# Designing a minibinder against a bacterial YdhG-like protein

The target is a bacterial YdhG-like domain-containing protein, and the sequence shown may be just one of its domains. The binding site spans a set of strands, the surrounding loops and a small stretch of helix.

Target sequence: MGIWATAETHVASIVTDVLKSGSGGTMDPHAELDSFIDKFTPEVAALTRALLAKAIAQVPGATIPVYDNYNALAIGFGASDRVKDIIFSLAVMPRWVTLCFTWGTRLDDPGQLLGGSGSQVRHIRLHVPEAWDAPAVQDFVAQALTRADRPIDPTATGGLVIKSISAKQRPRRPA

Starting binder, 76 residues: MRSREEREREREREKKEKLKRKEKVKKQYKEKFKEAKKNAKSKEEYKDAYEQLLKEYEFNKTYHSLMWEELEEEEQ

The predicted pose of the binder on its target:
Amino acid sequence: MGIWATAETHVASIVTDVLKSGSGGTMDPHAELDSFIDKFTPEVAALTRALLAKAIAQVPGATIPVYDNYNALAIGFGASDRVKDIIFSLAVMPRWVTLCFTWGTRLDDPGQLLGGSGSQVRHIRLHVPEAWDAPAVQDFVAQALTRADRPIDPTATGGLVIKSISAKQRPRRPA
Amino acid sequence: MRSREEREREREREKKEKLKRKEKVKKQYKEKFKEAKKNAKSKEEYKDAYEQLLKEYEFNKTYHSLMWEELEEEEQ
């Protein structure tokens, strides 16, 4: 498969729609997320649902912005639906799920388990649901939640918000 | 596309397209930063928009990098 053309927009609708509900109010966001997950293989879909259930249970009150992007299905967890407030995210890839920490350079990582060379984002691959429960991963999650500039209020309603759906997407399943 | 020359040309084209996409995204965000600065009505509004755009750009680069790592592993 060749290189996919990126969608171009010179209309800055993203800039002007701070609280826009891009999916509208006609479809249940849980049903939309299910449809995005189902584009992946049964194995990755099951892994995603298991990890998502664990994260939801562990972080009550989280807002969960969802981006069905060209590169990955991104499921964020944060104090609001704004990207800068996302604390960590599940990036669903064709063969695995990558746990991304928005402010990953703030995390103590004595075992050097986190990947990434950018200025702040760090990440670690999760191949099975039990990886979420591993002591190192749980320590990263706890640190990320504690060190967030805007912590998640566990009594908040929170909830799932579909933020964007890319017009073109790379294949969600391996060839 | 059986020859070594054909495979080498395809790899060079893919590398060129990867760089072209990186530059395209960089230009798109440069324009978004300009628009945010132009449209902001206060220093606080601009700072807020800037922080948001900066994080969006960093995530875009991260997901792009993760995709390429996965694709390269599939070729191995």

The binder lays its second helix across the site, from target R82 and K84 at one end to R95, R125 and R170 at the other. All structures and binding effects here are computed rather than measured. Mutations are always in the binder, and sit in helix 2 unless noted.

## Trial 1: E58→D, N60→F

Computed binding goes down sharply relative to the start. Binder E58 hydrogen-bonds to the backbone of target S119, Q120 and V121, while N60 only grazes target N71. The variant cannot be placed reliably, so contacts cannot show which mutation is responsible. Neither is kept.

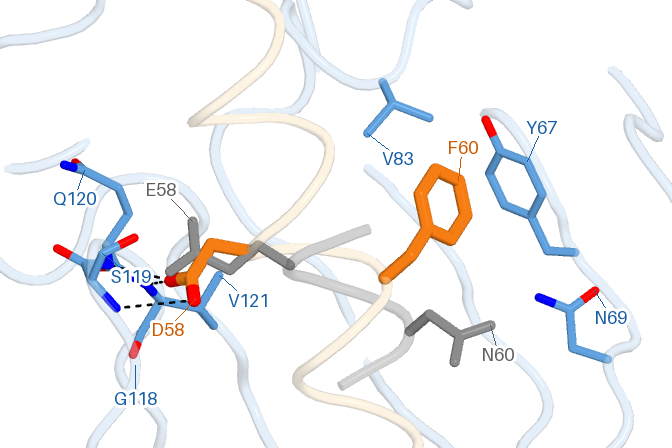
E58→D and N60→F near target Y67, N69 and G118–V121, with old side chains gray, new ones orange and target residues blue. In every panel, a dashed line is a polar contact in that particular model; some don't hold up in repeat predictions, and the text doesn't count them.

## Trial 2: Q52→N, K55→M, E58→D

Predicted affinity rises, and this variant becomes the running best. Binder N52 retains the glutamine's hydrogen bonds to the backbone of target V83 and K84. M55 gives up the lysine's hydrogen bond to target Q120 but still lies against K84, T102 and W103, plausibly benefiting from having no positive charge beside K84. D58 preserves the hydrogen bonds to target S119–V121 and also touches G118, so aspartate itself is compatible with this loop. The gain belongs to the group.

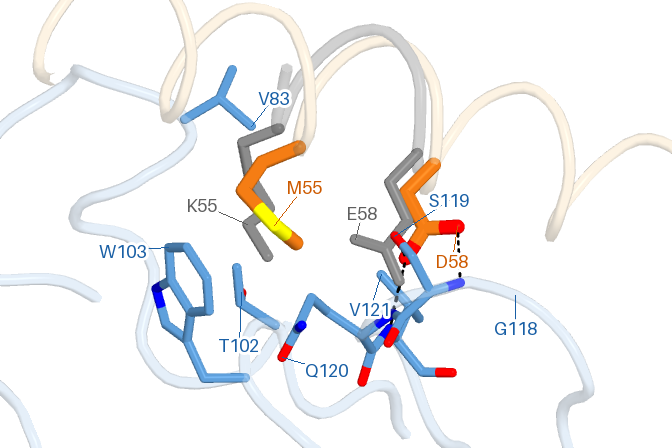
E58→D and K55→M with target V83, T102, W103 and G118–V121.

## Trial 3: D48→Q, F59→L, E73→M

These mutations are predicted to destabilize the complex severely and are dropped. Binder D48 loses its salt bridges to target R82 and K84. E73 trades its salt bridge to target R125 for methionine contact with W96. Where F59 touches target V83, T102 and V121, leucine reaches only V121. Weakening both ends and the middle of the interface together probably explains the fall.

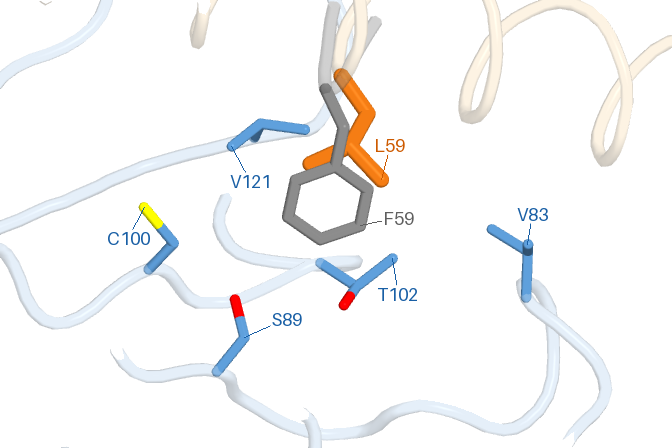
F59→L with target V83, S89, C100, T102 and V121.

## Trial 4: E51→L, F59→Y, E70→L, E73→K

The variant ranks far worse than the running best and has no dependable binding mode. It removes the acids that pair with target K84 (binder E51), R170 (E70) and R125 (E73). Lysine at 73 could repel R125, and tyrosine adds a hydroxyl to the largely nonpolar surroundings of binder F59. Neither explanation is isolated.

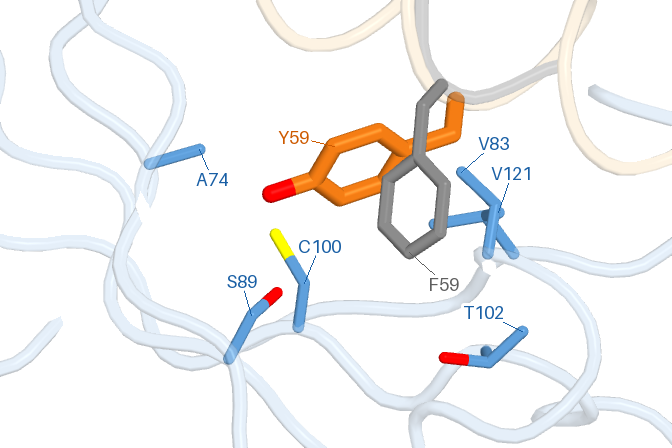
F59→Y laid onto the earlier design's pose, with target A74, V83, T102 and V121.

## Trial 5: F33→I, F59→L, Y63→L, E75→L

This set is expected to reduce affinity and is not kept. Binder positions 33 (helix 1) and 75 make no lasting target contact before or after. L59 again retains only target V121. Y63 covers target N71, A72, A74 and A91, whereas L63 touches just N71. Shrinking both neighboring aromatics may leave the strands poorly covered.

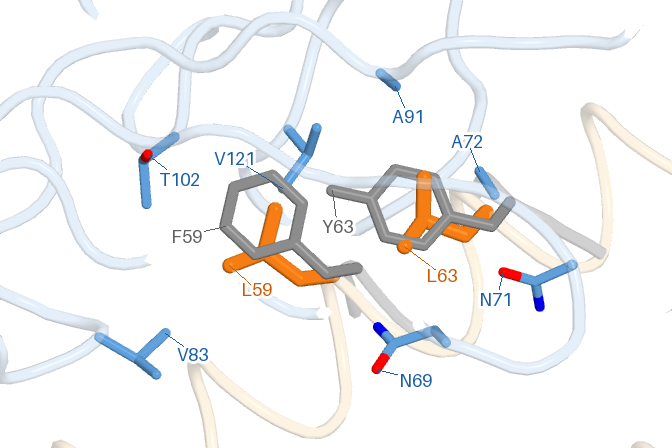
Y63→L and F59→L with target N71, A72, V83, A91, T102 and V121.

## Trial 6: E51→D, D58→K, E69→L, E74→Y

Predicted affinity falls steeply, leaving the running best unchanged. Binder D58 accepts hydrogen bonds from the target's S119–V121 loop, which a lysine side chain cannot do. The variant also shortens the acid paired with target K84 and removes those paired with R125 (binder E69) and R95 (E74). With no trustworthy pose, these remain only likely causes.

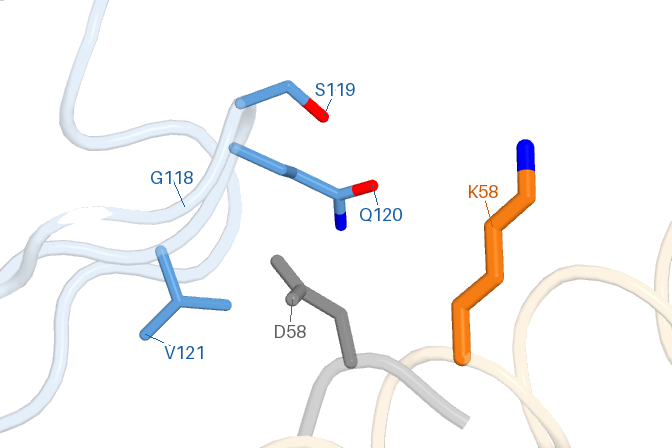
D58→K with target G118, S119, Q120 and V121.

## Trial 7: E17→K, N52→D, F59→L, E74→M

Computed binding goes down a long way, and the variant is discarded. The binder adopts a different pose. Position 52 leaves target V83 and K84, and its aspartate touches H123 and pairs with R125. L59 moves to target C100, M74 loses the glutamate's salt bridge to R95, and position 17 in helix 1 stays clear of the target. The new salt bridge apparently cannot compensate for the lost arrangement.

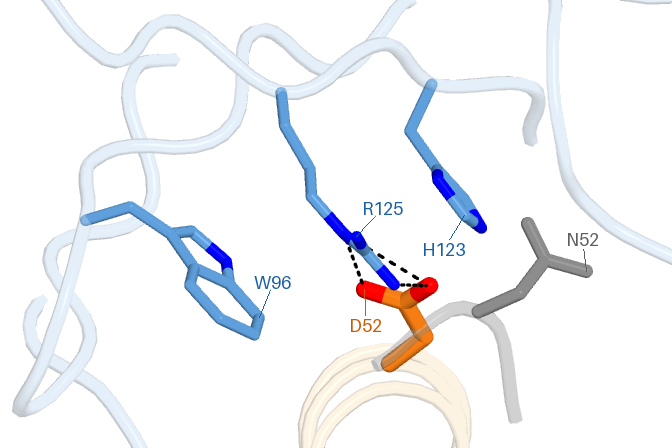
N52→D with target W96, H123 and R125, the old binder laid onto the new pose.

## Trial 8: N52→A, L66→Q, E70→R

A large loss of affinity is expected, so none of these is kept. Alanine cannot make the side-chain hydrogen bonds available to binder N52 near target V83 and K84. Glutamine puts a polar group where L66 meets target T98 and H123, and arginine reverses the charge facing target R170. Each could hurt, but the variant's placement is too uncertain to tell.

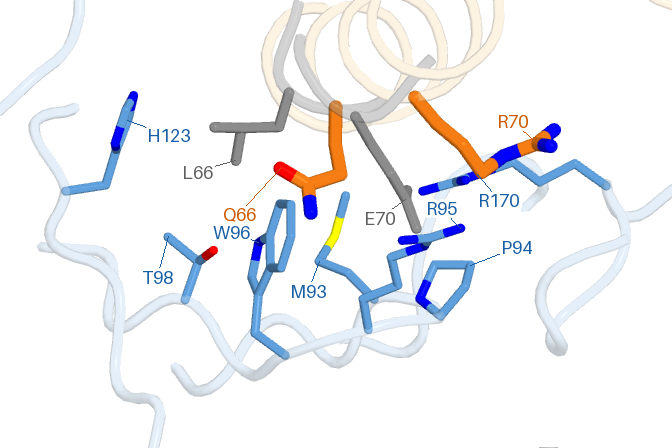
E70→R and L66→Q laid onto the earlier design's pose, with target R95, W96, T98, H123 and R170.

## Trial 9: R21→M, M55→I, M67→G

This design ranks far worse, and the running best stays. Binder M21 in helix 1 still touches target Y70, and I55 keeps the methionine's partners. M67 rests against target R170, but glycine only skims it, N71 and M93. Glycine also destabilizes helices, making it the likeliest culprit, although binder E51's salt bridge to target K84 disappears too.

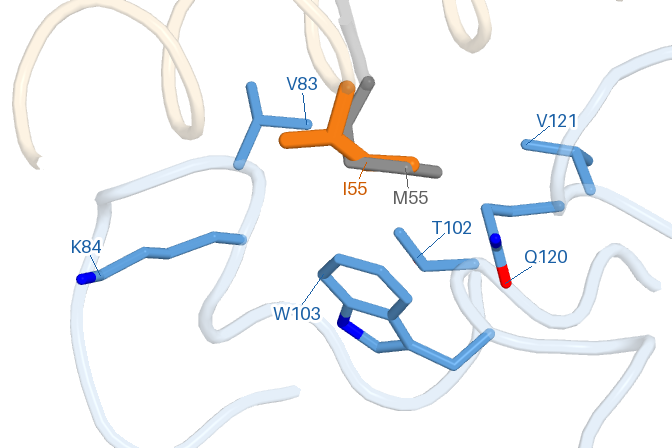
M55→I with target V83, K84, T102, W103, Q120 and V121.

## Trial 10: R21→E, H64→N, E70→L

The mutations are predicted to destabilize the complex greatly and are rejected. Binder R21 lies against target Y70, H64 merely brushes target N71, and E70 contacts target P94–W96 while pairing with R170. Leucine at 70 has now appeared in two variants with unresolved poses, though always alongside other mutations.

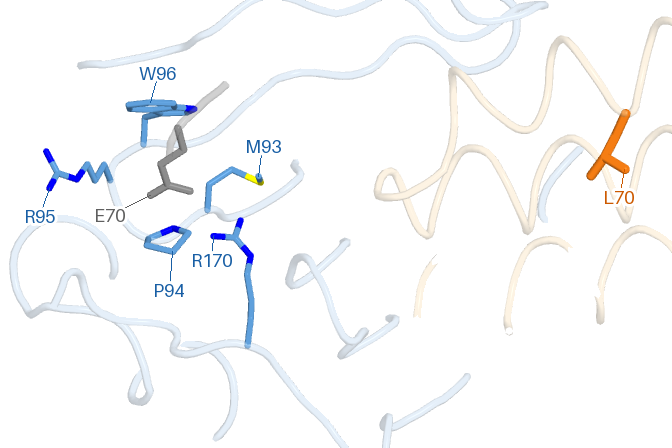
E70→L laid onto the earlier design's pose, with target M93–W96 and R170.

## Trial 11: N60→F, E70→Y

Computed binding goes up, giving a new running best. Binder Y70 keeps the glutamate's contacts with target P94, R95 and W96, a surface that plausibly suits an aromatic ring. Its salt bridge is gone, but E14 in helix 1 now pairs with target R170, and binder M67 gains target N71 and M93. F60 has no persistent contact, although its contribution cannot be excluded. Both mutations from trial 1 are now carried forward, and the contacts do not explain their earlier failure.

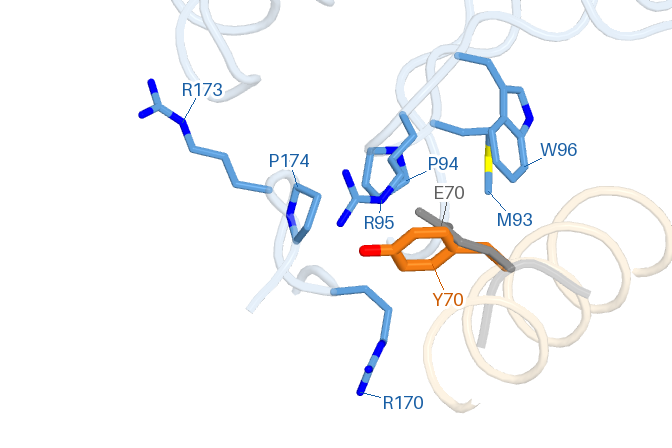
E70→Y with target M93–W96, R170, R173 and P174.

## Trial 12: E23→K, E51→L, Y63→L, E75→L

The set is expected to enhance affinity, and all four mutations join the running best. Binder L51 replaces a salt bridge to target K84 with nonpolar contact against K84 and W103. L63 leaves target A72, A74 and A91 for N69, while binder F59 gains A74 and loses T102. Unlike in trial 5, the phenylalanine remains, which may be why leucine at 63 is tolerated. Positions 23 (helix 1) and 75 stay off the interface, while binder E17 gains a hydrogen bond to target Y70 and a salt bridge to K168.

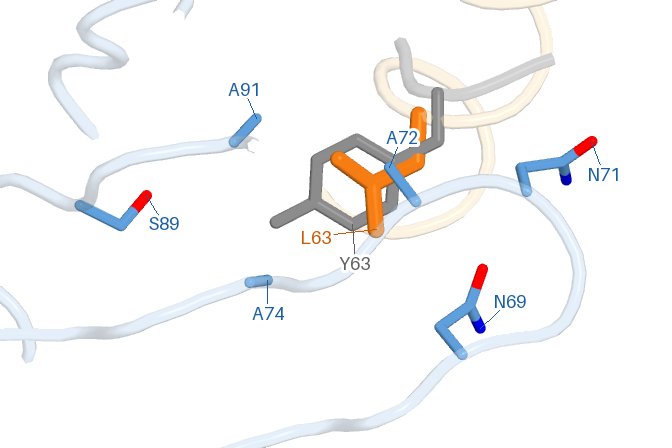
Y63→L with target N69, N71, A72, A74, S89 and A91.

## Trial 13: T62→F, L66→S

Predicted affinity falls drastically, and both mutations are dropped. Binder T62 sits against target V121, where phenylalanine may be too bulky. Serine probably cannot fill the space L66 occupies against target M93, T98 and H123. No reliable pose is available to confirm either idea.

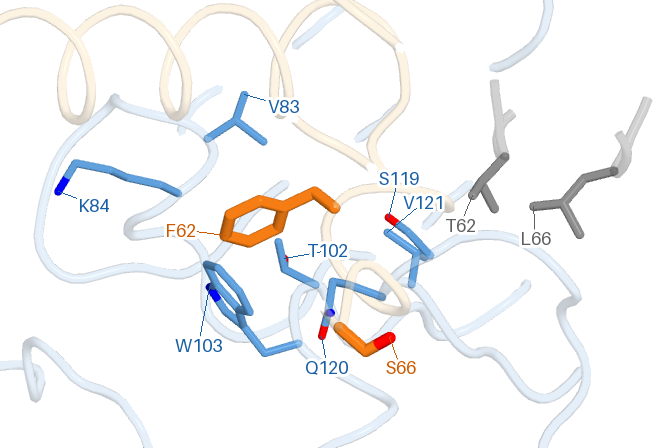
T62→F and L66→S laid onto the earlier design's pose, with target T102, W103 and S119–V121.

## Trial 14: R2→Y, N52→Y, M67→H

The variant ranks much worse than the running best. Position 2, in a binder loop, loses only a glancing contact with target A175. H67 gains a hydrogen bond to the backbone of target N71 but loses P94. Y52 lacks the asparagine's hydrogen bonds to target V83 and K84, and binder D48 loses its salt bridges, suggesting that the large ring pries this end loose.

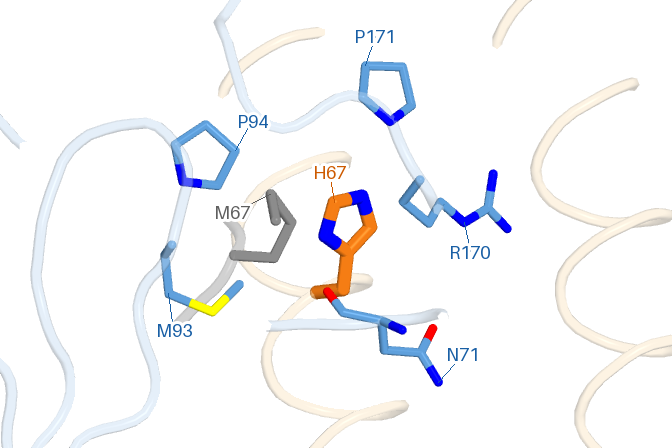
M67→H with target N71, M93, P94, R170 and P171.

## Trial 15: E17→D, R21→H

Computed binding is essentially unchanged by these helix 1 mutations, and the running best stays. The shorter binder D17 loses the hydrogen bond to target Y70 and the salt bridge to K168. H21 still touches target Y70 while removing a positive charge near K168. The two effects may cancel, or both may be minor.

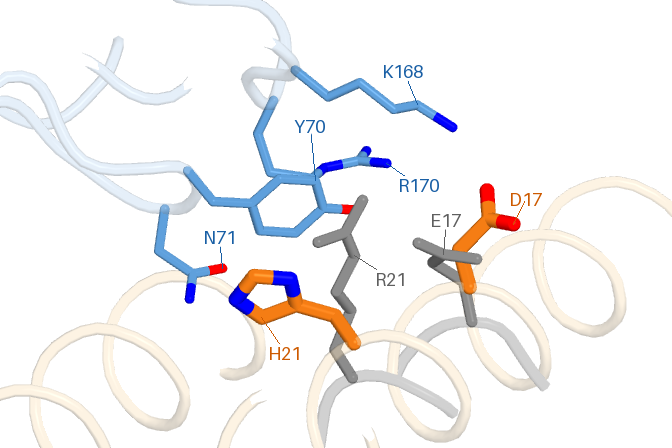
E17→D and R21→H with target Y70, N71, K168 and R170.

## What the target wants

The overall best design comes from trial 12, and its predicted affinity is far above that of the start. It carries E23→K, E51→L, Q52→N, K55→M, E58→D, N60→F, Y63→L, E70→Y and E75→L, and its interface is modelled with confidence.

Final sequence: MRSREEREREREREKKEKLKRKKKVKKQYKEKFKEAKKNAKSKEEYKDAYLNLLMEYDFFKTLHSLMWEYLEEELQ

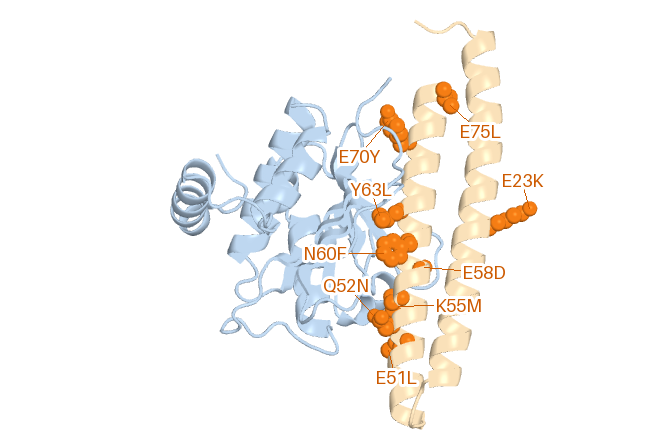
The final complex, with the target pale blue, the binder pale orange and side chains that differ from the start as orange spheres.

The predictions favor a helix with a nonpolar face held by polar anchors, though every trial combines mutations, so individual preferences are inferred. Binder D48 pairs with target R82 and K84, and E73 and E74 with R125 and R95. An amide at binder 52 bonds to the target's V83–K84 backbone, and an acid at 58 grips the S119–V121 loop. From helix 1, E14 and E17 reach target R170 and K168.

Between the anchors, the favored binder has L51 and M55 beside target W103, phenylalanine at 59 over the strands, and a small residue at 62 against target V121. L66 and M67 meet target M93, and tyrosine at 70 covers target P94–W96. Leucine at 63 is tolerated when F59 remains.

The predictions disfavor variants with positive charges at binder 58, 70 or 73, bulky rings at 52 or 62, leucine at 59, polar residues at 66, or glycine at 67. Salt bridges at 51 and 70 appear replaceable by suitable nonpolar contact, but stripping several anchors at once accompanies large predicted losses.